The binder covered the N-terminal strand of an antitoxin from Lactobacillaceae, the neighbouring strands and loops, and one face of a helix. This surface mixes exposed hydrophobic side chains with a few acidic ones. All structures and binding outcomes here came from computer prediction, and none was measured in the lab.

Target sequence: MTTITTNLDNARHHLNKLTDDIIEFNDHVIVTKPNSENVVIMSEDEFRSWKETLYLLKSEENRQALNKSIDQLKSVSIKTLSAADWHRLND

Starting antibody Fv: VH: EVQLVESGGGLVQPKGSLKLSCAASGFIFLLNYMNWVRQAPGKGLEWVARIELKMHNYATYYADSVKDRFTISRDDSQSMLYLQMNNLKTEDTAMYYCVRHAPLFIQLLFGEDKNYWGQGTLVTVSA VL: DIQMTQSTSSLSASLGDRVTISCRASQDIYNALNWYQQKPDGTVKVLIYYASTLASGVPSRFSGSGSGTDYSLTISNLEQEDIATYFCQQDRRYPWTFGGGTKLEIK

Predicted starting complex, target first:
């Protein structure tokens, strides 16, 4: 897979080839326009994969923040948690 | 900020093995493609191998000159790239560079440049 | 494989000069063209990607141009630190392929 850059006229004239290449090779196409108002063409499958990947990373980050807060509460509130209590929190 | 630090180079005999490492920092390693590129003494640059992302099932690609002898791998949890080199030949003597390649999505989202190179590690294969 | 050709293997110029280094691909690479600077100690820096996009921290005296099969790197107002070998590289298709390099010397 690769990223290429082309102008709007070339993209319009060769859209079938560019889109076939995107599907076959998983290319990404930057279509240049004036004033850096560029457009990106990519496969729907690749875009969906990026959405899912970023969603999972955000969820892992939120889970880590929650676990840190729980650890802070344990260090402040307790002197009496048993080993069984620790195991229950990790279920 | 961005750093790629190669290690594990050295002197090795023909038919021997060596494992190179590349420690990455200053960017989101698991979202970047990784490559090895080499340069034999007095020669041009040659691409060696590529490994893609978890979302691409860690697909790997090799230059014909190293196929079936070299294995690229990554450890996303440690931000480490590896190159296992087996059945080494004198023509494998080169400086080996670790090279980051940012996907377009990551370039746009985080402002990363397309490529970044480590300092290299020297591999010498001689009898 | 896509062949990359740098027809000039070495180049001599004076401080303050404007220098152009050419690179040709064996087929259209749709601006998937990078320029690298390799210093004498072997370190490699990215100067330009997408044929004309300046990498972060690279002085504006460097610029890239071209399309299709013909690309060039221009260095204006040469400085002593520009003593290096310059490589073009295509990433349109694997394997990545590099030009043979152009060694720049300052008179």
């Amino acid at each position: 897979m690769t990223t290429i850059t082309t102008n709007l006229d070339n993209a319009r004239h060769h859209l079938n080839k560019l889109t076939d290449d995107i599907i076959e090779f998983n290319d990404h196409v930057i279509v240049t326009k004036p004033n850096s108002e560029n457009v990106v063409i990519m496969s729907e499958d690749e875009f969906r994969s990026w959405k899912e990947t970023l969603y999972l990373l955000k969820s892992e980050e939120n889970r880590q923040a929650l676990n840190k807060s729980i650890d802070q509460l344990k260090s402040v509130s307790i002197k009496t948690l048993s080993a069984a209590d620790w195991h229950r929190l990790n279920d | 900020e961005v750093q790629l630090v190669e290690s594990g180079g050295g002197l090795v005999q023909p038919k021997g093995s060596l494992k190179l490492s590349c420690a990455a920092s200053g960017f989101i390693f698991l979202l970047n493609y990784m490559n090895w590129v080499r340069q034999a003494p007095g020669k041009g640059l040659e691409w060696v191998a590529r490994i893609e992302l978890k979302m691409h099932n860690y697909a790997t690609y090799y230059a014909d000159s190293v196929k079936d002898r070299f294995t690229i791998s990554r450890d996303d949890s440690q931000s480490m790239l590896y190159l296992q080199m087996n059945n080494l030949k004198t023509e494998d003597t080169a400086m080996y560079y670790c090279v980051r390649h940012a996907p377009l999505f990551i370039q746009l989202l985080f402002g990363e440049d397309k490529n970044y190179w480590g300092q290299g590690t020297l591999v010498t294969v001689s009898a | 494989d896509i062949q990359m050709t740098q027809s000039t293997s070495s180049l001599s110029a004076s401080l303050g000069d404007r220098v152009t280094i050419s690179c040709r691909a064996s087929q259209d690479i749709y601006n998937a063209l990078n320029w690298y600077q390799q210093k004498p100690d072997g370190t490699v820096k990215v100067l330009i990607y997408y044929a004309s996009t300046l990498a972060s921290g690279v002085p504006s005296r460097f610029s890239g141009s071209g399309s299709g099969t013909d690309y060039s790197l221009t260095i204006s107002n040469l400085e002593q630190e520009d003593i290096a070998t310059y490589f073009c590289q295509q990433d349109r298709r694997y394997p990545w392929t590099f030009g043979g390099g152009t060694k720049l010397e300052i008179k």

Numbering runs sequentially along each chain, without an antibody scheme. Binder residues are marked VH or VL, and unmarked residues belong to the target.

At the start, VH loops surrounded W50 on the helix, while VH L104 lay across T3, H28, I30 and V40. VL ran alongside T2 to T5 and reached D21, F25 and D27.

## Round 1

Two VH mutations, R to Y at position 50 and F to V at position 105, ranked better than the start. VH R50 had only grazed M1, whereas the tyrosine hydrogen-bonded to its backbone. The valine kept the phenylalanine's contact with W50 but no longer reached L54. Elsewhere, VH K114 and VL N31 gained hydrogen bonds to T3 and T5, while VL D91 lost its bond to T2. A better hold on the N-terminal strand may explain the gain, though neither mutation was tested alone. Both were kept.

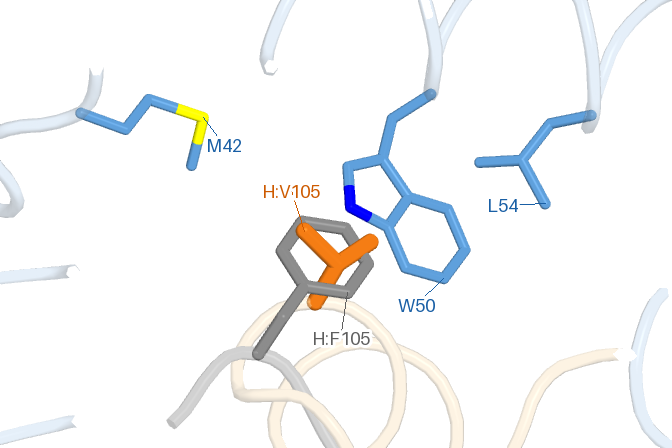
VH F to V at position 105 near M42, W50 and L54, with the old side chain gray, the new one orange and target residues blue. These views use one predicted model apiece and draw its polar contacts as dashes; the text follows the consensus of the predictions, so the two can differ.

## Round 2

With VH G to A at position 26 and VL R to L at position 92, predicted affinity fell. VL R92 had formed salt bridges with D21 and D27, packed against I4 and made a backbone hydrogen bond to T2. Leucine only brushed T2 and I4, and the pose shifted. VH position 26 lost just a faint contact with Q72, so the missing charge pairing seemed the likelier cause. Neither was kept.

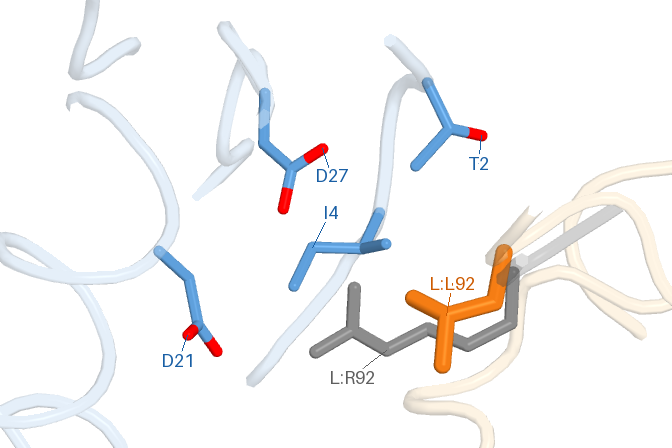
VL R to L at position 92, with T2, I4, D21 and D27.

## Round 3

VH L to V at position 30, VH H to N at position 56 and VL R to Q at position 92 together ranked far worse and were dropped. The model could not place this variant reliably, so its contacts were unknown. The mutations removed the histidine that hydrogen-bonded to E46 and the arginine that paired with D21 and D27, and either loss could have mattered. VH L30 had made only glancing contact with L57 and A65.

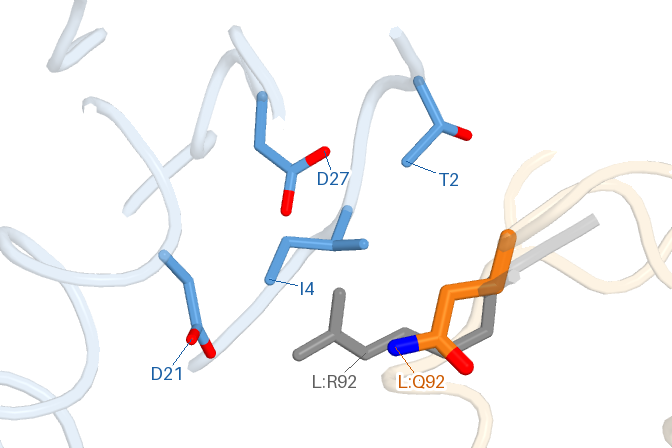
VL R to Q at position 92, with T2, I4, D21 and D27.

## Round 4

Combining VH I to R at position 28 with VL R to F at position 93 made the design far less likely to bind, by the model. Again no trustworthy pose emerged. VH I28 had sat at the fringe, near S69 and L73, while VL R93 had packed on F25 and formed salt bridges with D21 and D27. Phenylalanine cannot pair with those acids, which may have contributed. The pair was discarded.

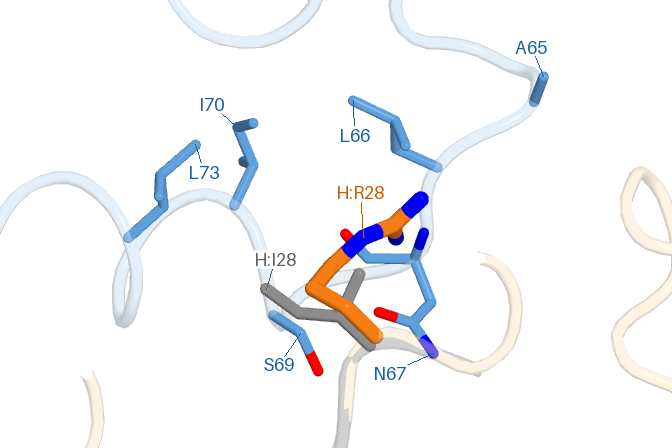
VH I to R at position 28, laid onto the earlier design's pose, near A65, L66, S69, I70 and L73.

## Round 5

A single mutation, VH F to W at position 29, was predicted to weaken binding and was not kept. Neither residue made steady contact with the target, although VH K114 lost its hydrogen bond to the T3 backbone. This position usually points inward and supports CDR-H1, so the larger ring may have acted indirectly.

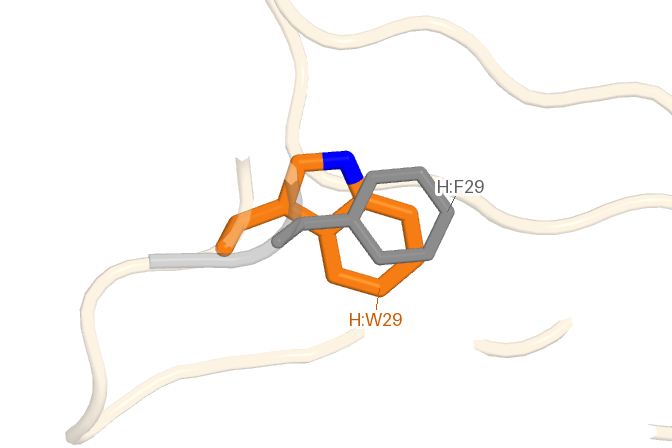
VH F to W at position 29, with no target residue close enough to be drawn.

## Round 6

Predicted affinity rose with VL Y to P at position 94. The tyrosine had just skimmed M1, and the proline had no lasting contact, but the pose moved. VH E52 gained a hydrogen bond to the M1 backbone and VL D91 regained its backbone bond to T2, while the VH K114 and VL N31 bonds were lost. Proline restricts the backbone and may have shaped CDR-L3 to suit the target's N-terminus. This became the best design so far.

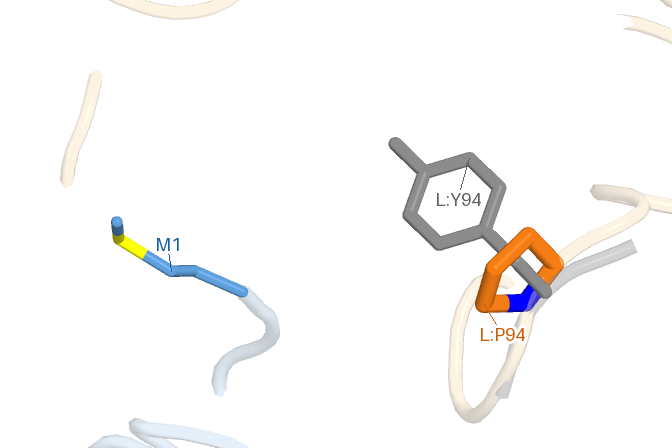
VL Y to P at position 94, beside M1.

## Round 7

Predicted binding was far weaker after VH L to N at position 104, VH L to R at position 109 and VL Y to N at position 30. VH L104 had covered T3, H28, I30 and V40, but asparagine held only H28. VH V105 moved onto I30 and V40, and both it and VH P103 left W50. The arginine lost a marginal contact with L54, while VL N30 preserved the tyrosine's contacts. Putting a polar amide on a largely hydrophobic patch was the most plausible problem. None was kept.

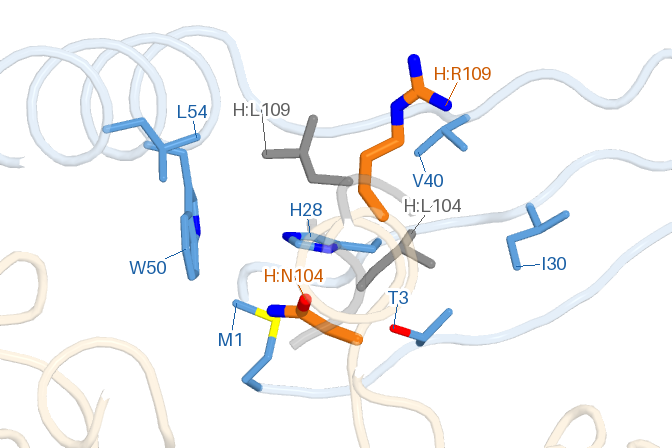
VH L to N at position 104 and L to R at position 109, with T3, H28, I30, V40, W50 and L54.

## Round 8

VL Y to H at position 30 left the ranking about the same. Histidine packed on I4 and made the same backbone-to-backbone hydrogen bond with T5. That bond needs no particular side chain, which probably explains the tolerance. The best design so far retained tyrosine.

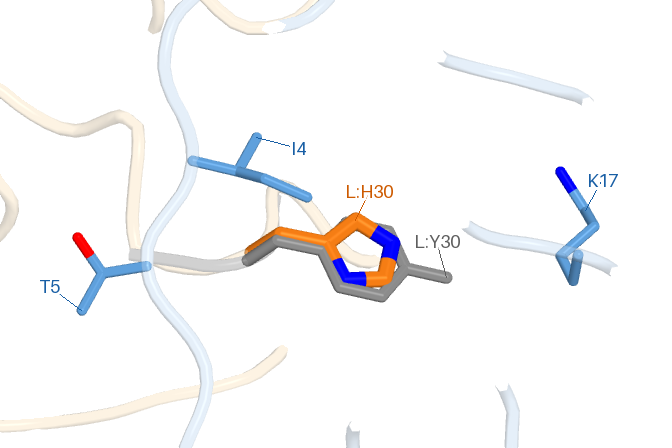
VL Y to H at position 30, with I4, T5 and K17.

## Round 9

The VL pair of I to Y at position 29 and A to T at position 32 ranked worse and was set aside. VL position 29 lost its light touch on I4. The alanine had been loosely close to T2, T3 and I4, and threonine packed against I4. Further contacts appeared at T5, L18 and T53, so the contacts did not explain the decline. Tyrosine may have been too bulky for a position that normally anchors CDR-L1.

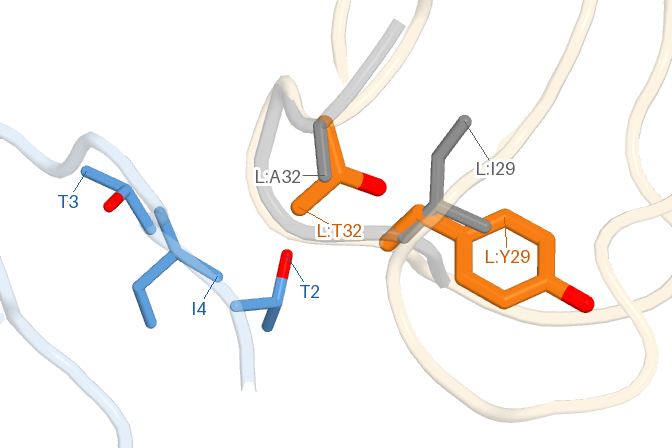
VL I to Y at position 29 and A to T at position 32, with T2, T3 and I4.

## Round 10

VH Y to P at position 33, together with VL A to V at position 32, lowered predicted affinity. Proline still packed on M1, and valine pressed against I4. VH gained contacts with N26, W50 and T53, but VL D91 lost its backbone bond to T2. Either crowding beside the strand or a proline-induced change in CDR-H1 could have been responsible. Both were dropped.

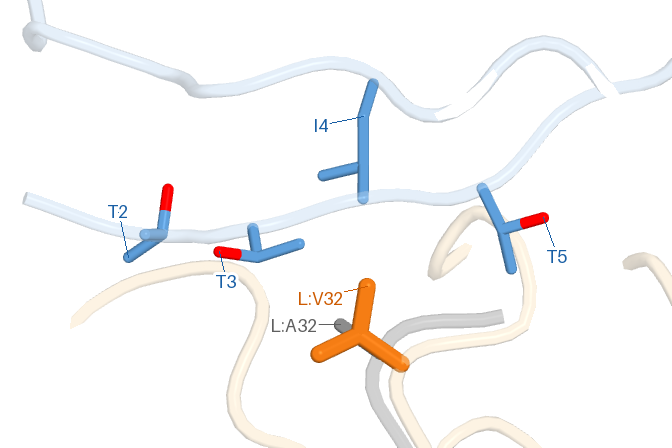
VL A to V at position 32, with T2, T3, I4 and T5.

## Round 11

The design ranked far worse with VH I to V at position 106 and VL A to L at position 32. Valine stayed on W50, and leucine packed against T3 and I4. However, the pose shifted, breaking the hydrogen bonds from VL Y30 to T5 and VH E52 to M1, and taking VL Y50 off I30. Every larger residue tried at VL position 32 had accompanied a decline, suggesting little room there, although each came with another mutation. Neither change was kept.

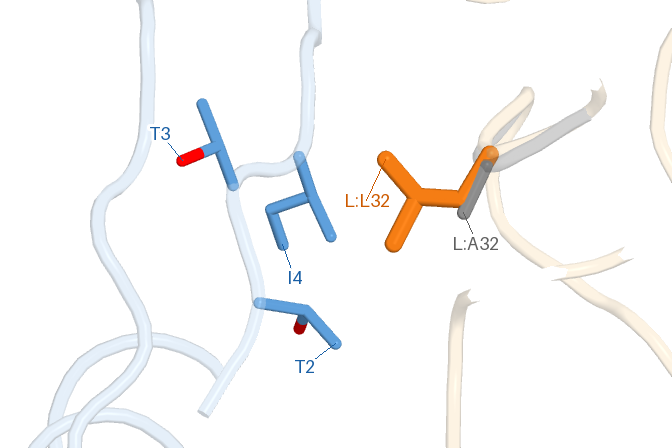
VL A to L at position 32, with the old binder laid onto the new pose, beside T2, T3 and I4.

## Round 12

VH H to E at position 101, VL Y to L at position 30 and VL A to S at position 51 were together predicted to strengthen binding. Leucine maintained the packing on I4 and the backbone bond with T5. The other two positions had no steady target contact before or after. VL N31 gained packing on T5, while VH L104 lost T3. These small changes did not clearly explain the gain or credit any one mutation. All three were carried forward.

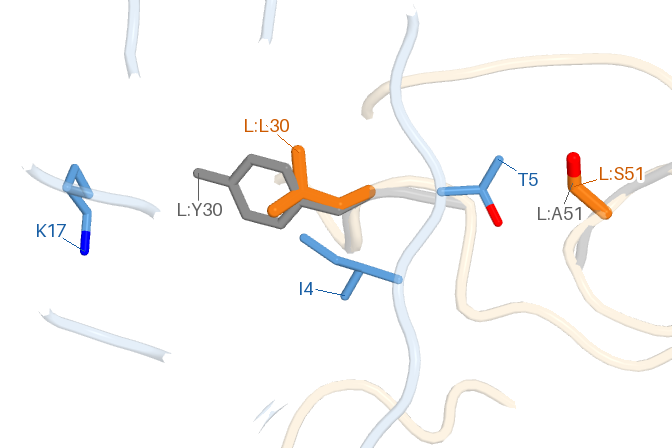
VL Y to L at position 30 and A to S at position 51, with I4, T5 and K17.

## Round 13

Restoring two starting residues, VH V to F at position 105 and VL P to Y at position 94, made binding less likely, by the model. Phenylalanine again reached L54 as well as W50, and tyrosine packed on T2. VH Y50 bonded to the M1 backbone, and the backbone bond to T2 passed from VL D91 to VL R92. The added contact did not help overall. Losing the proline could account for this, given round 6, so the valine's own contribution remained uncertain. Both reversions were dropped.

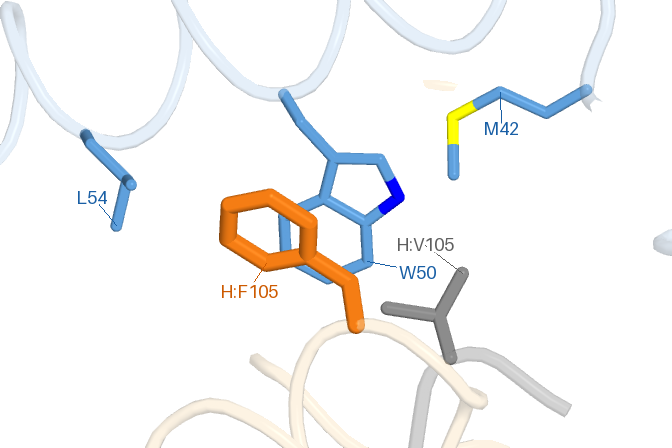
VH V to F at position 105, with M42, W50 and L54.

## Round 14

Predicted affinity fell sharply with two VL mutations, Y to E at position 50 and R to D at position 93. Glutamate kept T3 and hydrogen-bonded to T5, but gave up the tyrosine's packing on I30. Aspartate lost both the F25 contact and the D27 salt bridge. Extra negative charge probably suited this acidic region poorly, and the pair was discarded.

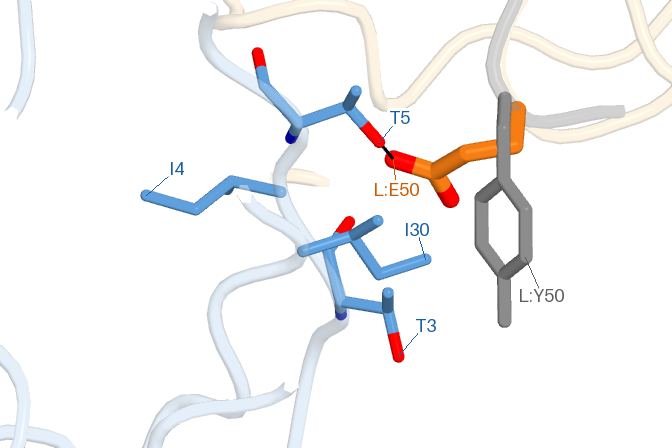
VL Y to E at position 50, with T3, I4, T5 and I30.

## Round 15

VH M to Y at position 55 with VL D to Q at position 91 gave far weaker predicted binding. Tyrosine kept the methionine's packing on S49 and W50, added T53, and hydrogen-bonded to E46 and W50, but VH H56 lost its bond to E46. Glutamine retained the backbone bond to T2. The contacts did not account for so large a drop, though a rigid ring may fit this helix less well than flexible methionine. Neither was kept.

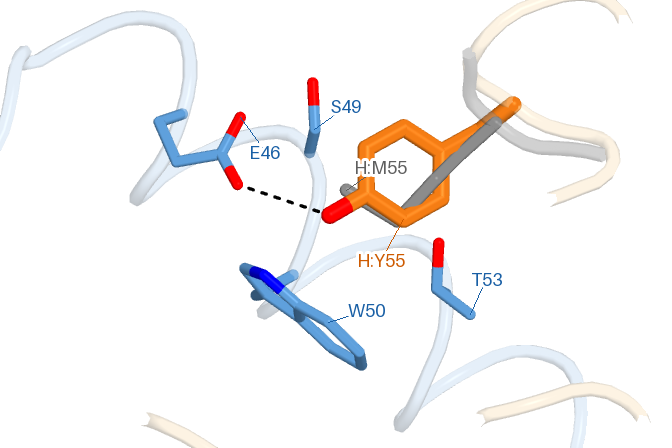
VH M to Y at position 55, with the old binder laid onto the new pose, beside E46, S49, W50 and T53.

## Round 16

VH L to F at position 108 and VL R to Y at position 93 ranked far worse and were dropped. Phenylalanine firmed up a slight contact with V40, and other CDR-H3 residues gained T3 and L54. Tyrosine still packed on F25 but could not form the salt bridge with D27. Alongside rounds 4 and 14, this suggested that VL position 93 needed its positive charge, although it was never mutated alone.

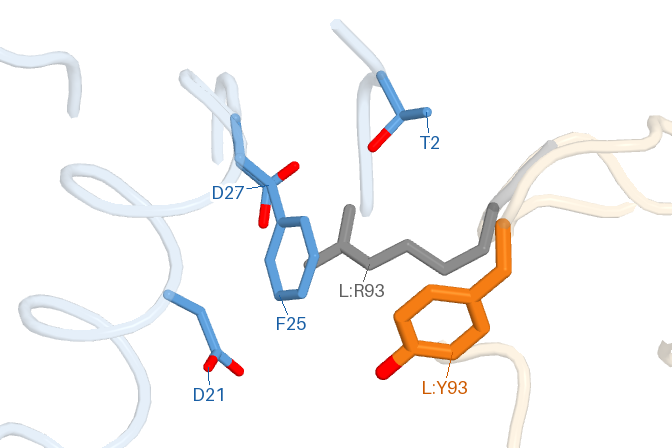
VL R to Y at position 93, with T2, D21, F25 and D27.

## Round 17

Predicted binding was essentially unchanged by VH F to K at position 110. Neither side chain steadily touched the target, which probably explains why such different chemistry was tolerated. The best design so far stayed as it was.

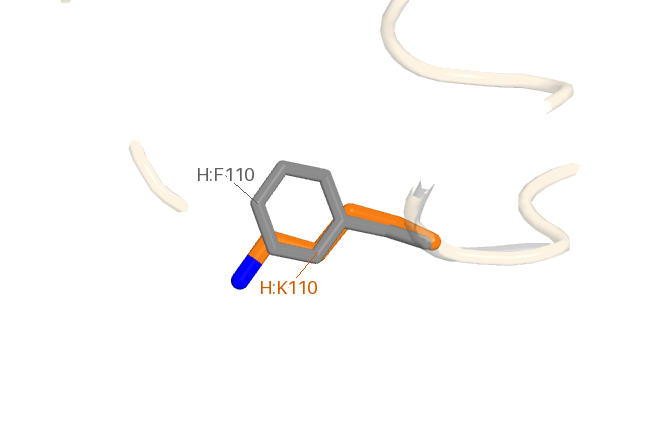
VH F to K at position 110, with no target residue near enough to be drawn.

## Round 18

Three VH mutations, L to W at position 53, M to Y at position 55 and P to I at position 103, were predicted to weaken binding greatly. Tryptophan lost the leucine's packing on W50 and only grazed E46, S49 and T53. Tyrosine also left W50, lying against S49 and E52, while isoleucine stayed on W50. The pose shifted, taking VH L104 off I30 and V40 and VH L31 off L57. The bulkier residues may have pushed the binder out of position. None was kept.

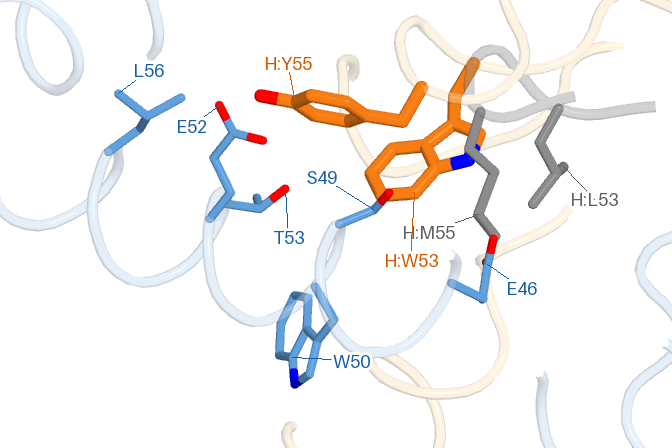
VH L to W at position 53 and M to Y at position 55, with E46, S49, W50, E52 and T53.

## What the predictions favored

The best design came from round 12. It ranked far better than the start and had a confidently predicted interface. It carried VH Y50, VH E101, VH V105, VL L30, VL S51 and VL P94.

Final sequence: VH: EVQLVESGGGLVQPKGSLKLSCAASGFIFLLNYMNWVRQAPGKGLEWVAYIELKMHNYATYYADSVKDRFTISRDDSQSMLYLQMNNLKTEDTAMYYCVREAPLVIQLLFGEDKNYWGQGTLVTVSA VL: DIQMTQSTSSLSASLGDRVTISCRASQDILNALNWYQQKPDGTVKVLIYYSSTLASGVPSRFSGSGSGTDYSLTISNLEQEDIATYFCQQDRRPPWTFGGGTKLEIK

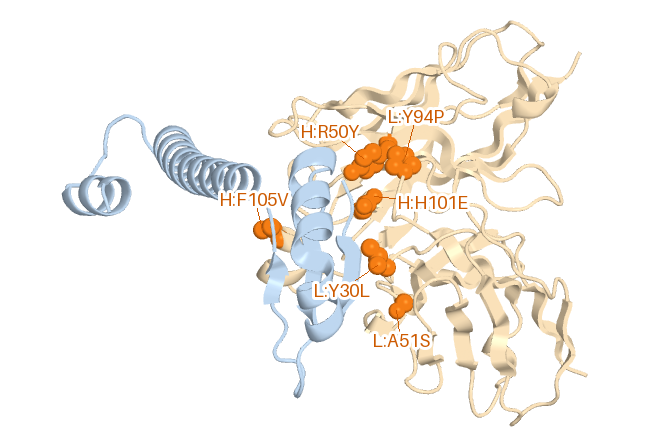
The whole final complex, with the target pale blue, the binder pale orange and side chains that differ from the start as orange spheres.

On the helix, the predictions favored moderately sized hydrophobic side chains around W50, supplied by VH L31, L53, M55, P103, V105 and I106 of the same chain, with VH H56 hydrogen-bonding to E46. The patch at H28, I30 and V40 appeared to need a nonpolar residue such as VH L104, with VL Y50 also covering I30.

Along the N-terminal strand, the favored design held backbone hydrogen bonds from VL L30 to T5 and VL D91 to T2. VL position 30 accepted several side chains, VL position 32 seemed best left small, and proline at VL position 94 was the only improvement shown by a single mutation. At D21 and D27, the predictions favored the positive charges of VL R92 and VL R93.

Most of these preferences were inferred from combined mutations. They argued against removing those arginines, making VH position 104 polar, enlarging VL position 32, or placing large aromatic rings at VH positions 29, 53 and 55. Extra contacts often failed to improve predicted binding when charge pairing or existing hydrogen bonds were lost.